The starting design was a 66-residue minibinder that lay with three helices against a largely loop-built surface of its target, the antitoxin SocA-like Panacea domain-containing protein of Parachlamydia acanthamoebae. All structures and binding outcomes described here were computed, not measured.

Target sequence: MIFESLLGLTFFAMAYISLFDLYSVILSKFLKQWASMKKRRQSQPVSALDIAAYILANHTRNTPIAAWKMHILVYYCQVYQLISEGIPFFNEKIMATQKGIMIHELCALHYNQLYIGDSSKGNLNHLSLKQIDIIGEVMKKYGNKTLEELGQLIQLEAPWKKARQETTDLRVSVEIIPISILELYNQGNL

Starting binder sequence: MSDFSDEAQRADREFIRRLYRRFVKREFGEEPSEEDLTPEAQDKFFRDPKNKEAFQLFQDLVPFLA

Folding the sequences together gives this model.
Amino acid sequence: MIFESLLGLTFFAMAYISLFDLYSVILSKFLKQWASMKKRRQSQPVSALDIAAYILANHTRNTPIAAWKMHILVYYCQVYQLISEGIPFFNEKIMATQKGIMIHELCALHYNQLYIGDSSKGNLNHLSLKQIDIIGEVMKKYGNKTLEELGQLIQLEAPWKKARQETTDLRVSVEIIPISILELYNQGNL
Amino acid sequence: MSDFSDEAQRADREFIRRLYRRFVKREFGEEPSEEDLTPEAQDKFFRDPKNKEAFQLFQDLVPFLA
């Protein structure tokens, strides 16, 4: 009786350990599947081209826009996104030129042209409703400013100034990193 | 209210026209005609194979022209 009871407890303990291991395997597979689904359900990466296409379709009434003004407007979309959400809108580099902003990938919209009127290289389906609202806020504040005014604003702001301090060569562009944009926010310059 | 005004757009065209005029004068030694200063003429100039690298040069010179 005692010996059989000890064997029964040992069998129960081994069965319990096996059920725990099975539960752990099932839970691990579920968590991996859930993480994989969450990773795929994260929005596709937004491109600067997607933002430019949205601005052309919805804010410029299909009127061609000065190419460098589009670069500055897309830059401010990144600024507003970083301030609002703490993560970038897009991963393309933003360069401080001597007088303004250049986003190299946007040059595909105006190769050897001074104006951007082609929205065909962007996909508006990449944009969430929240991202569309951020673009709308940028356009409300900056969309009716001139290119010359926007260039002057850029040159007064910490992100551009800090980037330009890294070079004395006026022909060299320097990346504006996200931390410099957050410093602008913390200084009350937005 | 418009968040992209016709007035600002006209000012942008005039600003770019001023930059382009200075570029042509600096690089080619000639004052461009009014016909050469339209957006269409500017785009035609930069698309011409003879001027293939001119757009990059123009962008590099913009800080010195403004």
């Amino acid at each position: 009786m005692i010996f059989e009871s000890l064997l029964g407890l040992t069998f129960f303990a081994m069965a319990y350990i096996s059920l725990f291991d099975l539960y752990s395997v099932i839970l691990s597979k579920f968590l991996k599947q859930w993480a994989s689904m969450k990773k795929r359900r994260q929005s596709q990466p937004v491109s600067a081209l997607d933002i430019a296409a949205y601005i052309l379709a919805n804010h410029t009434r299909n009127t061609p826009i000065a190419a460098w003004k589009m670069h500055i407007l897309v830059y401010y979309c990144q600024v507003y996104q970083l301030i609002s959400e703490g993560i970038p809108f897009f991963n393309e580099k933003i360069m401080a030129t001597q007088k303004g902003i250049m986003i190299h990938e946007l040059c595909a919209l105006h190769y050897n042209q001074l104006y951007i009127g082609d929205s065909s290289k962007g996909n508006l389906n990449h944009l969430s409703l929240k991202q569309i609202d951020i673009i709308g806020e940028v356009m409300k504040k900056y969309g009716n400013k001139t290119l010359e005014e926007l260039g002057q604003l850029i040159q007064l702001e910490a992100p551009w100034k800090k980037a330009r301090q890294e070079t004395t060569d006026l022909r060299v562009s320097v990346e504006i990193i996200p931390i410099s944009i957050l410093e602008l926010y913390n200084q009350g310059n937005l | 209210m418009s968040d992209f005004s016709d007035e600002a757009q006209r000012a942008d065209r005039e600003f770019i026209r001023r930059l382009y005029r200075r570029f042509v004068k600096r690089e080619f030694g000639e004052e461009p005609s009014e016909e050469d200063l339209t957006p269409e003429a500017q785009d035609k100039f930069f698309r011409d194979p003879k001027n293939k690298e001119a757009f990059q040069l123009f962008q590099d010179l913009v800080p010195f022209l403004a």

The binder's first helix supplied the salt bridges, pairing Asp6, Asp12 and Arg18 with the target's Arg61, Lys69 and Glu148, respectively. Its second and third helices gathered around the target loop from Asn112 to Tyr115. Its N-terminal tail lay by the target's His59 and Thr60, and its C-terminal tail reached the target's Trp68.

The first mutant changed Pro39 to Trp in the binder's second helix, where the proline had rested against the target's Tyr115. The predicted effect on binding, relative to the starting design, was essentially nil. Tryptophan met the same tyrosine, and its larger ring apparently added nothing useful. Proline stayed.

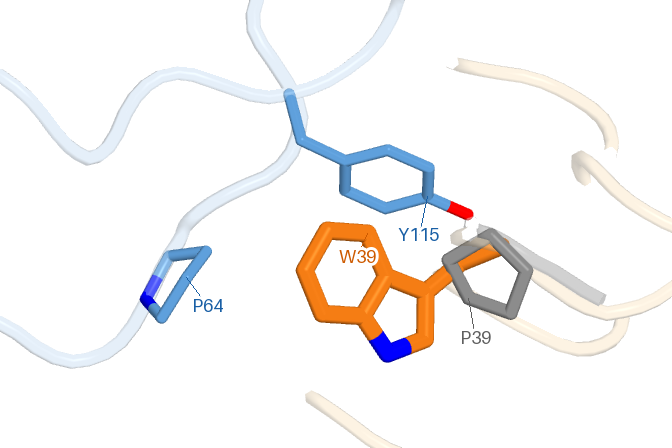
Pro39 to Trp beside the target's Pro64 and Tyr115, with the old side chain gray, the new one orange and target residues blue. Throughout, dashed lines are the polar contacts of just the one model drawn; only those that persist from model to model count as bonds in the text.

The next mutant combined Asp3 to His with Ser5 to Leu. Asp3 had hydrogen-bonded to the target's His59 and touched its Met139, while Ser5 had grazed its Asn144. The modelled interaction was neither stronger nor weaker than that of the running best, which stood. Neither new residue found a lasting partner, and the binder's Phe4 left the target's Thr60 and Ile65, suggesting that the tail contributed little in this arrangement.

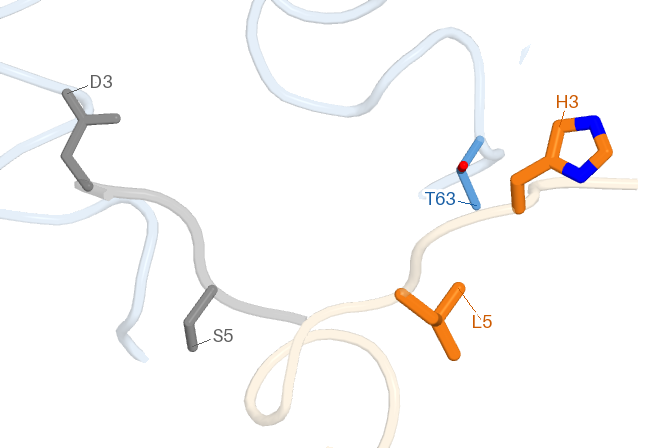
Asp3 to His and Ser5 to Leu near the target's Thr63, with the old binder laid onto the new pose.

Asp12 to Ile came with Phe55 to Tyr. Besides its salt bridge, Asp12 had touched the target's Thr146 and Leu147 and hydrogen-bonded to the latter's backbone; Phe55 had lain against the target's His110 and Asn112 through Leu114. Against the running best, this mutant likely lost on binding by a wide margin, and it was dropped. It could not be placed reliably on the target. Isoleucine can replace neither the charge nor the hydrogen bonding of a carboxylate, a plausible cause, although the tyrosine may have contributed.

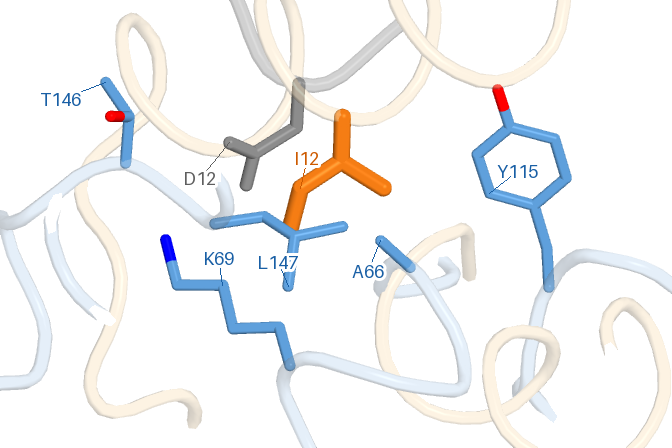
Asp12 to Ile, laid onto the earlier pose among target residues including Lys69, Thr146 and Leu147.

Phe15 to Arg and Phe55 to His followed. Phe15 had leaned on the target's Leu147 and Glu148, and Phe55 on the stretch around its Asn112. Their predicted effect was to improve binding, and the mutant became the running best. Arg15 formed a salt bridge with the target's Glu148, and His55 hydrogen-bonded to both the side chain and the backbone of its Asn112. Elsewhere, the backbone of the binder's Gln59 gained a hydrogen bond to the target's Lys99. Each mutation gave a polar target group a complementary partner in place of a nonpolar ring, so either could have supplied the gain.

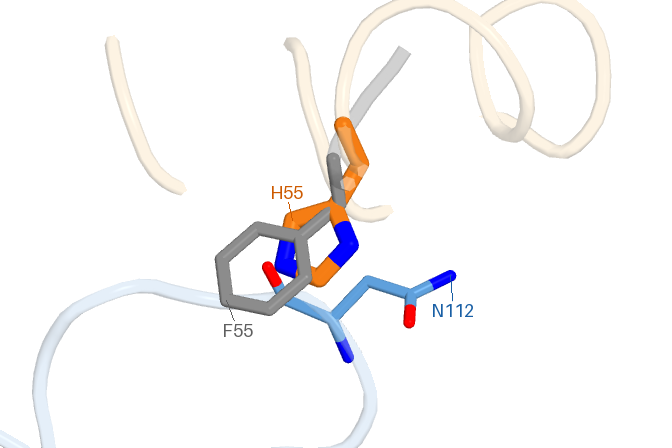
Phe55 to His beside the target's Asn112, with the old binder laid onto the new pose.

Ile16 to Gly was paired with His55 to Thr. Ile16 had touched the target's Tyr115, and His55 had held its Asn112. Relative to the running best, the pair made the computed interaction far weaker and was discarded. No dependable bound arrangement emerged. Glycine removes a packing side chain and tends to loosen a helix, while threonine may have been too short to reproduce the histidine's hydrogen bonds.

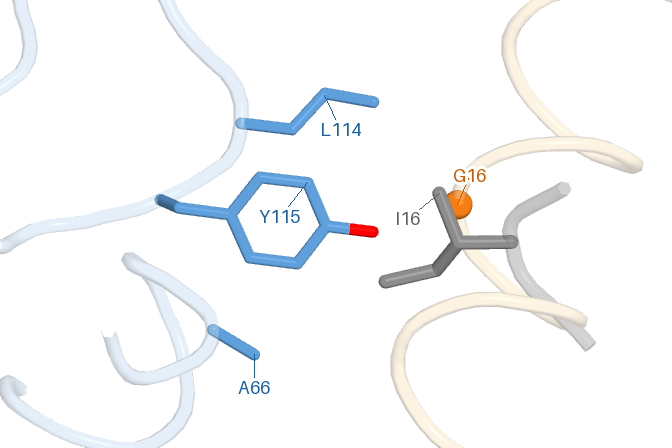
Ile16 to Gly beside the target's Ala66, Leu114 and Tyr115.

Another mutant carried Phe4 to Tyr and Phe58 to Pro. Phe4 had nestled among the target's His59, Thr60, Ile65, Met139 and Gly143, and Phe58 had covered its Leu114. The mutant was predicted to lose heavily to the running best and was set aside. Its position on the target was uncertain. Proline was the likelier culprit, since it removed an aromatic contact and put a residue with no backbone NH into the third helix.

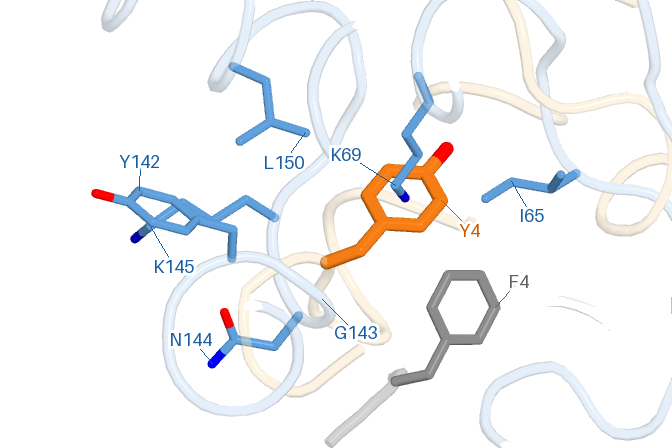
Phe4 to Tyr, laid onto the earlier pose near target residues including Ile65, Gly143 and Asn144.

Gln9 to Asp and Phe64 to Pro came next. Gln9 had touched the target's Ile65, and Phe64, in the C-terminal tail, its Leu147 and Glu148. What they did to predicted binding was improve it over the running best, and both were carried forward. Asp9 kept the Ile65 contact and took over the salt bridge to the target's Lys69 from the binder's Asp12, while Pro64 only brushed the target's Trp68 and Leu147. The binder's Gln42 gained a hydrogen bond to the target's Tyr115, and His55 exchanged the backbone of the target's Asn112 for that of Gln113. A better-placed charge or a stiffer tail could have been responsible.

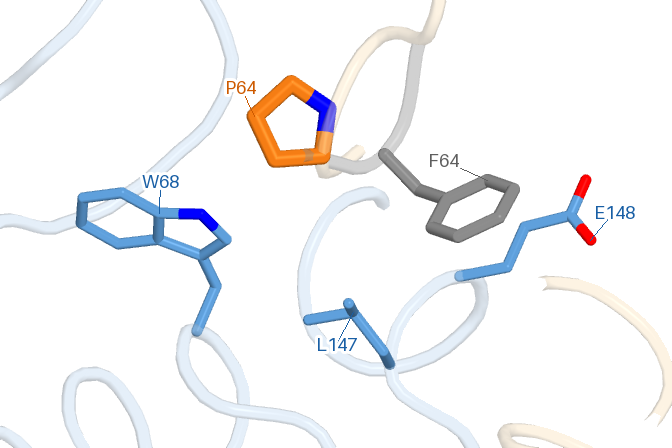
Phe64 to Pro beside the target's Trp68, Leu147 and Glu148.

Met1 to Lys was then combined with Phe4 to Tyr. Met1 had made glancing contact with the target's Asn58, and Phe4 by now shared a backbone hydrogen bond with its Asn144. The pair made the modelled interaction stronger, giving a new running best. Lys1 grazed the target's Lys140, Tyr4 lay against its His59 and Arg61, and the backbones of the binder's Asp3 and Ser5 hydrogen-bonded to that histidine. The reseated tail probably explained the gain, though neither mutation could be credited alone. The result also pointed to Pro58 as the trouble in the earlier Tyr4 mutant.

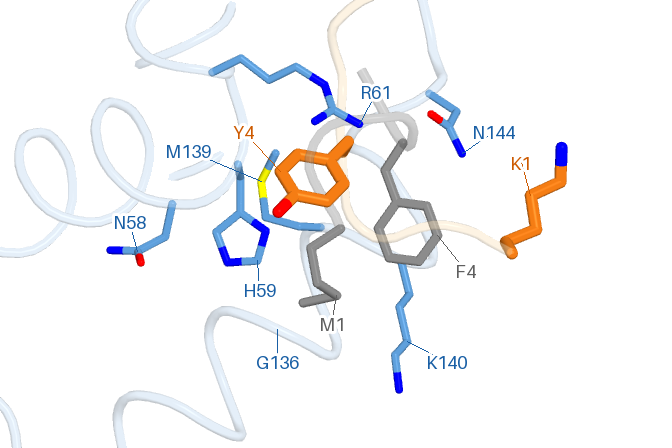
Phe4 to Tyr and Met1 to Lys among target residues including His59, Arg61 and Lys140.

Arg15 to His and Ile16 to Asp altered neighbours in the first helix, which had engaged the target's Glu148 and Tyr115, respectively. Against the running best, the mutant likely lost a great deal of binding, and it was not kept. It had no trustworthy placement. A mostly neutral histidine would be a poor substitute in the salt bridge, and aspartate would put a charge where a hydrocarbon had met an aromatic ring.

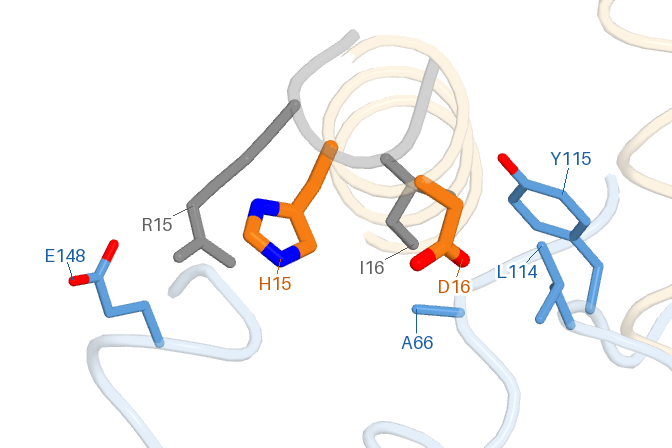
Ile16 to Asp and Arg15 to His, laid onto the earlier pose by the target's Ala66, Leu114, Tyr115 and Glu148.

Asp6 to Pro was tried with Leu65 to Pro. Asp6 had formed a salt bridge with the target's Arg61, and Leu65 had touched its Leu147. The computed effect was to reduce binding sharply, leaving the running best in place. No clear binding geometry was found. Loss of the charge pair offered one explanation, and proline's constraints on the first helix or the tail another.

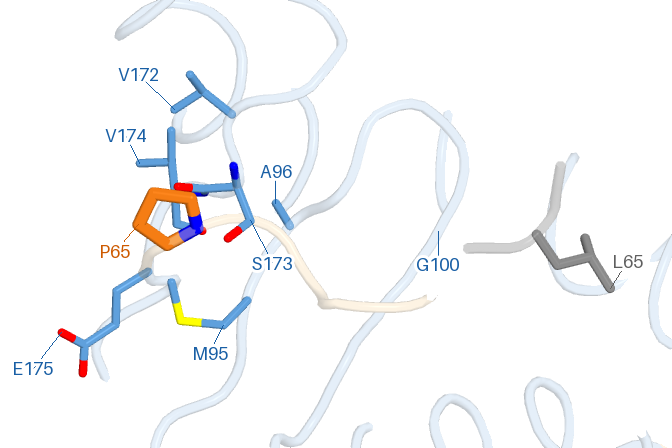
Leu65 to Pro, laid onto the earlier pose near target residues including Met95, Ala96 and Val172.

Pro39 to Trp was tested again in the current background, where the proline still rested on the target's Tyr115. Relative to the running best, it made the predicted interaction weaker, and proline was retained. Tryptophan touched the target's Pro64 as well as Tyr115, but the binder's distant N-terminal tail shifted: Asp3 traded the target's His59 for Asn144, and Tyr4 left the target's Arg61. The bulky ring may have nudged the binder enough to disturb a tail arrangement that had not existed when the same mutation was neutral.

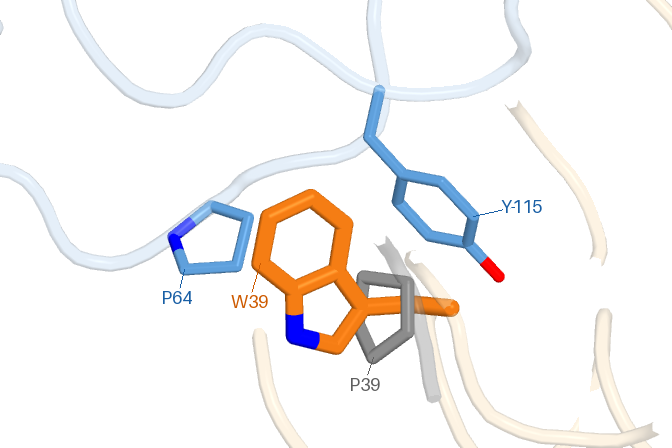
Pro39 to Trp beside the target's Pro64 and Tyr115.

Glu30 to Leu changed a binder loop residue that had made no persistent contact with the target. Against the running best, it likely won on binding, and it was adopted. Leucine made no persistent contact either, so the contacts did not explain the gain.

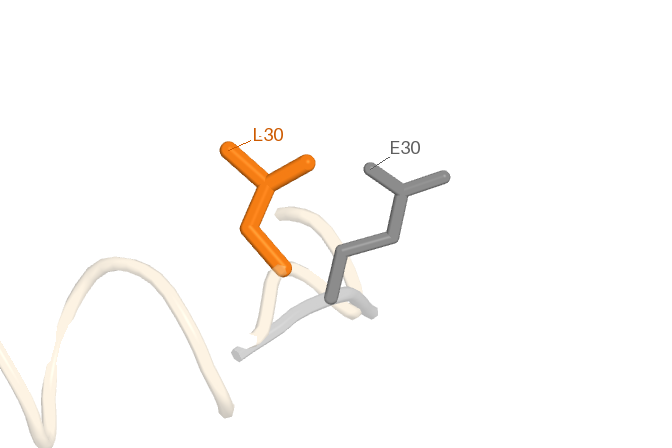
Glu30 to Leu, with no target residue near enough to be drawn.

Tyr4 to Lys came with Gln42 to Met. Tyr4 had lain against the target's His59 and Arg61, and Gln42 had hydrogen-bonded to its Tyr115. The expected effect was a large reduction in binding relative to the running best, and neither was kept. Lys4 only skimmed the target's Asn144, and the binder's Asp3 lost hold of the target's His59 and Met139. Met42 touched the target's Leu114 and Tyr115 without the hydrogen bond. Lysine may have been repelled by the target's Arg61, and nonpolar contact may have been poor compensation for the glutamine's amide.

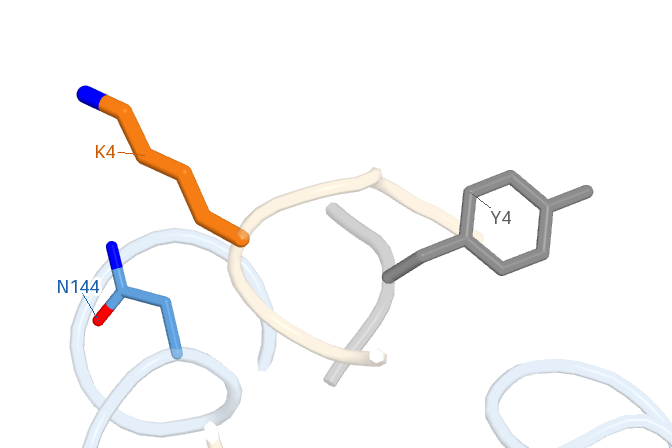
Tyr4 to Lys near the target's Asn144, with the old binder laid onto the new pose.

Gln42 to Trp was combined with His55 to Tyr. Gln42 had bonded to the target's Tyr115, while His55 had touched its Asn112 and bonded to the backbone of its Gln113. The pair made the modelled interaction much weaker than in the running best and was rejected. The mutant found no convincing seat on the target. Both replacements were larger and could have crowded the target loop while disrupting the hydrogen bonds to it.

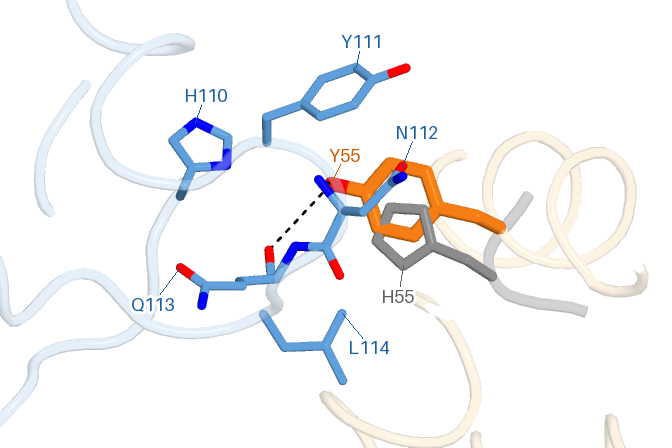
His55 to Tyr beside the target segment from His110 to Leu114.

Tyr4 to Phe and Phe46 to Tyr removed one hydroxyl and added another. Tyr4 had contacted the target's His59 and Arg61, and Phe46 its Leu114. Against the running best, the mutant was predicted to lose badly, and it was dropped. Its bound position could not be established. Since earlier designs had accommodated Phe4, suspicion fell more on a new hydroxyl near the target's nonpolar Leu114, though the mutations were not separated.

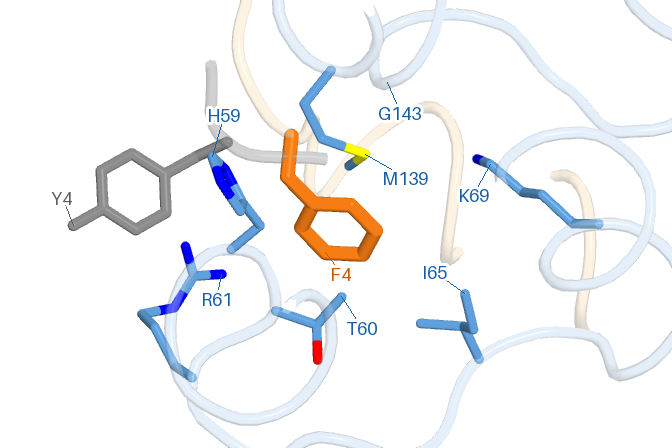
Tyr4 to Phe among target residues including His59, Thr60, Arg61 and Ile65.

The best design overall was the one produced by Glu30 to Leu, which also carried Met1 to Lys, Phe4 to Tyr, Gln9 to Asp, Phe15 to Arg, Phe55 to His and Phe64 to Pro. It was predicted to bind far better than the starting design, and its interface was modelled with confidence.

Final binder sequence: KSDYSDEADRADRERIRRLYRRFVKREFGLEPSEEDLTPEAQDKFFRDPKNKEAHQLFQDLVPPLA

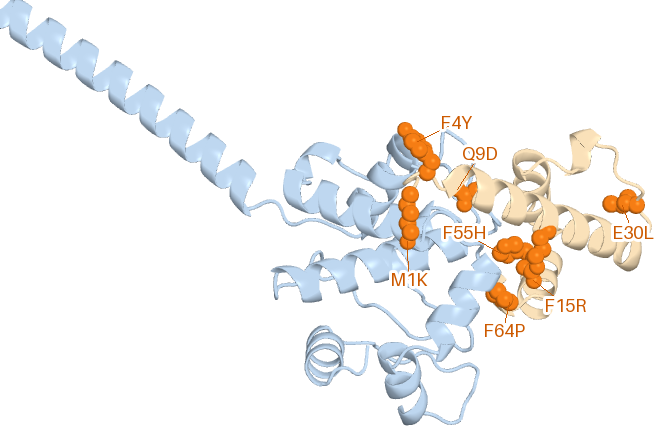
The whole final complex, with the target pale blue, the binder pale orange and side chains that differ from the start as orange spheres.

The predictions favored a first helix with charges matched to the target: Asp6, Asp9 and Arg15 opposite the target's Arg61, Lys69 and Glu148, and Asp12 bonded to the backbone of its Leu147. Around the target's Leu114 and Tyr115 they favored nonpolar packing from the binder's Ile16, Phe46, Phe58 and compact Pro39, bordered by hydrogen bonds from Gln42, Asp43, Arg47 and His55. The preferred N-terminal tail set Tyr4 against the target's His59 and Arg61 and bonded to His59 through its backbone. Leu30 was favored for no visible reason.

With the caution that most mutations came in pairs, the predictions argued against proline or glycine at helical contact positions, removal of the first helix's charged contacts, a charge at binder position 4 or 16, and extra bulk at positions 39, 42, 46 or 55, where the binder met the target's Asn112 to Tyr115 loop.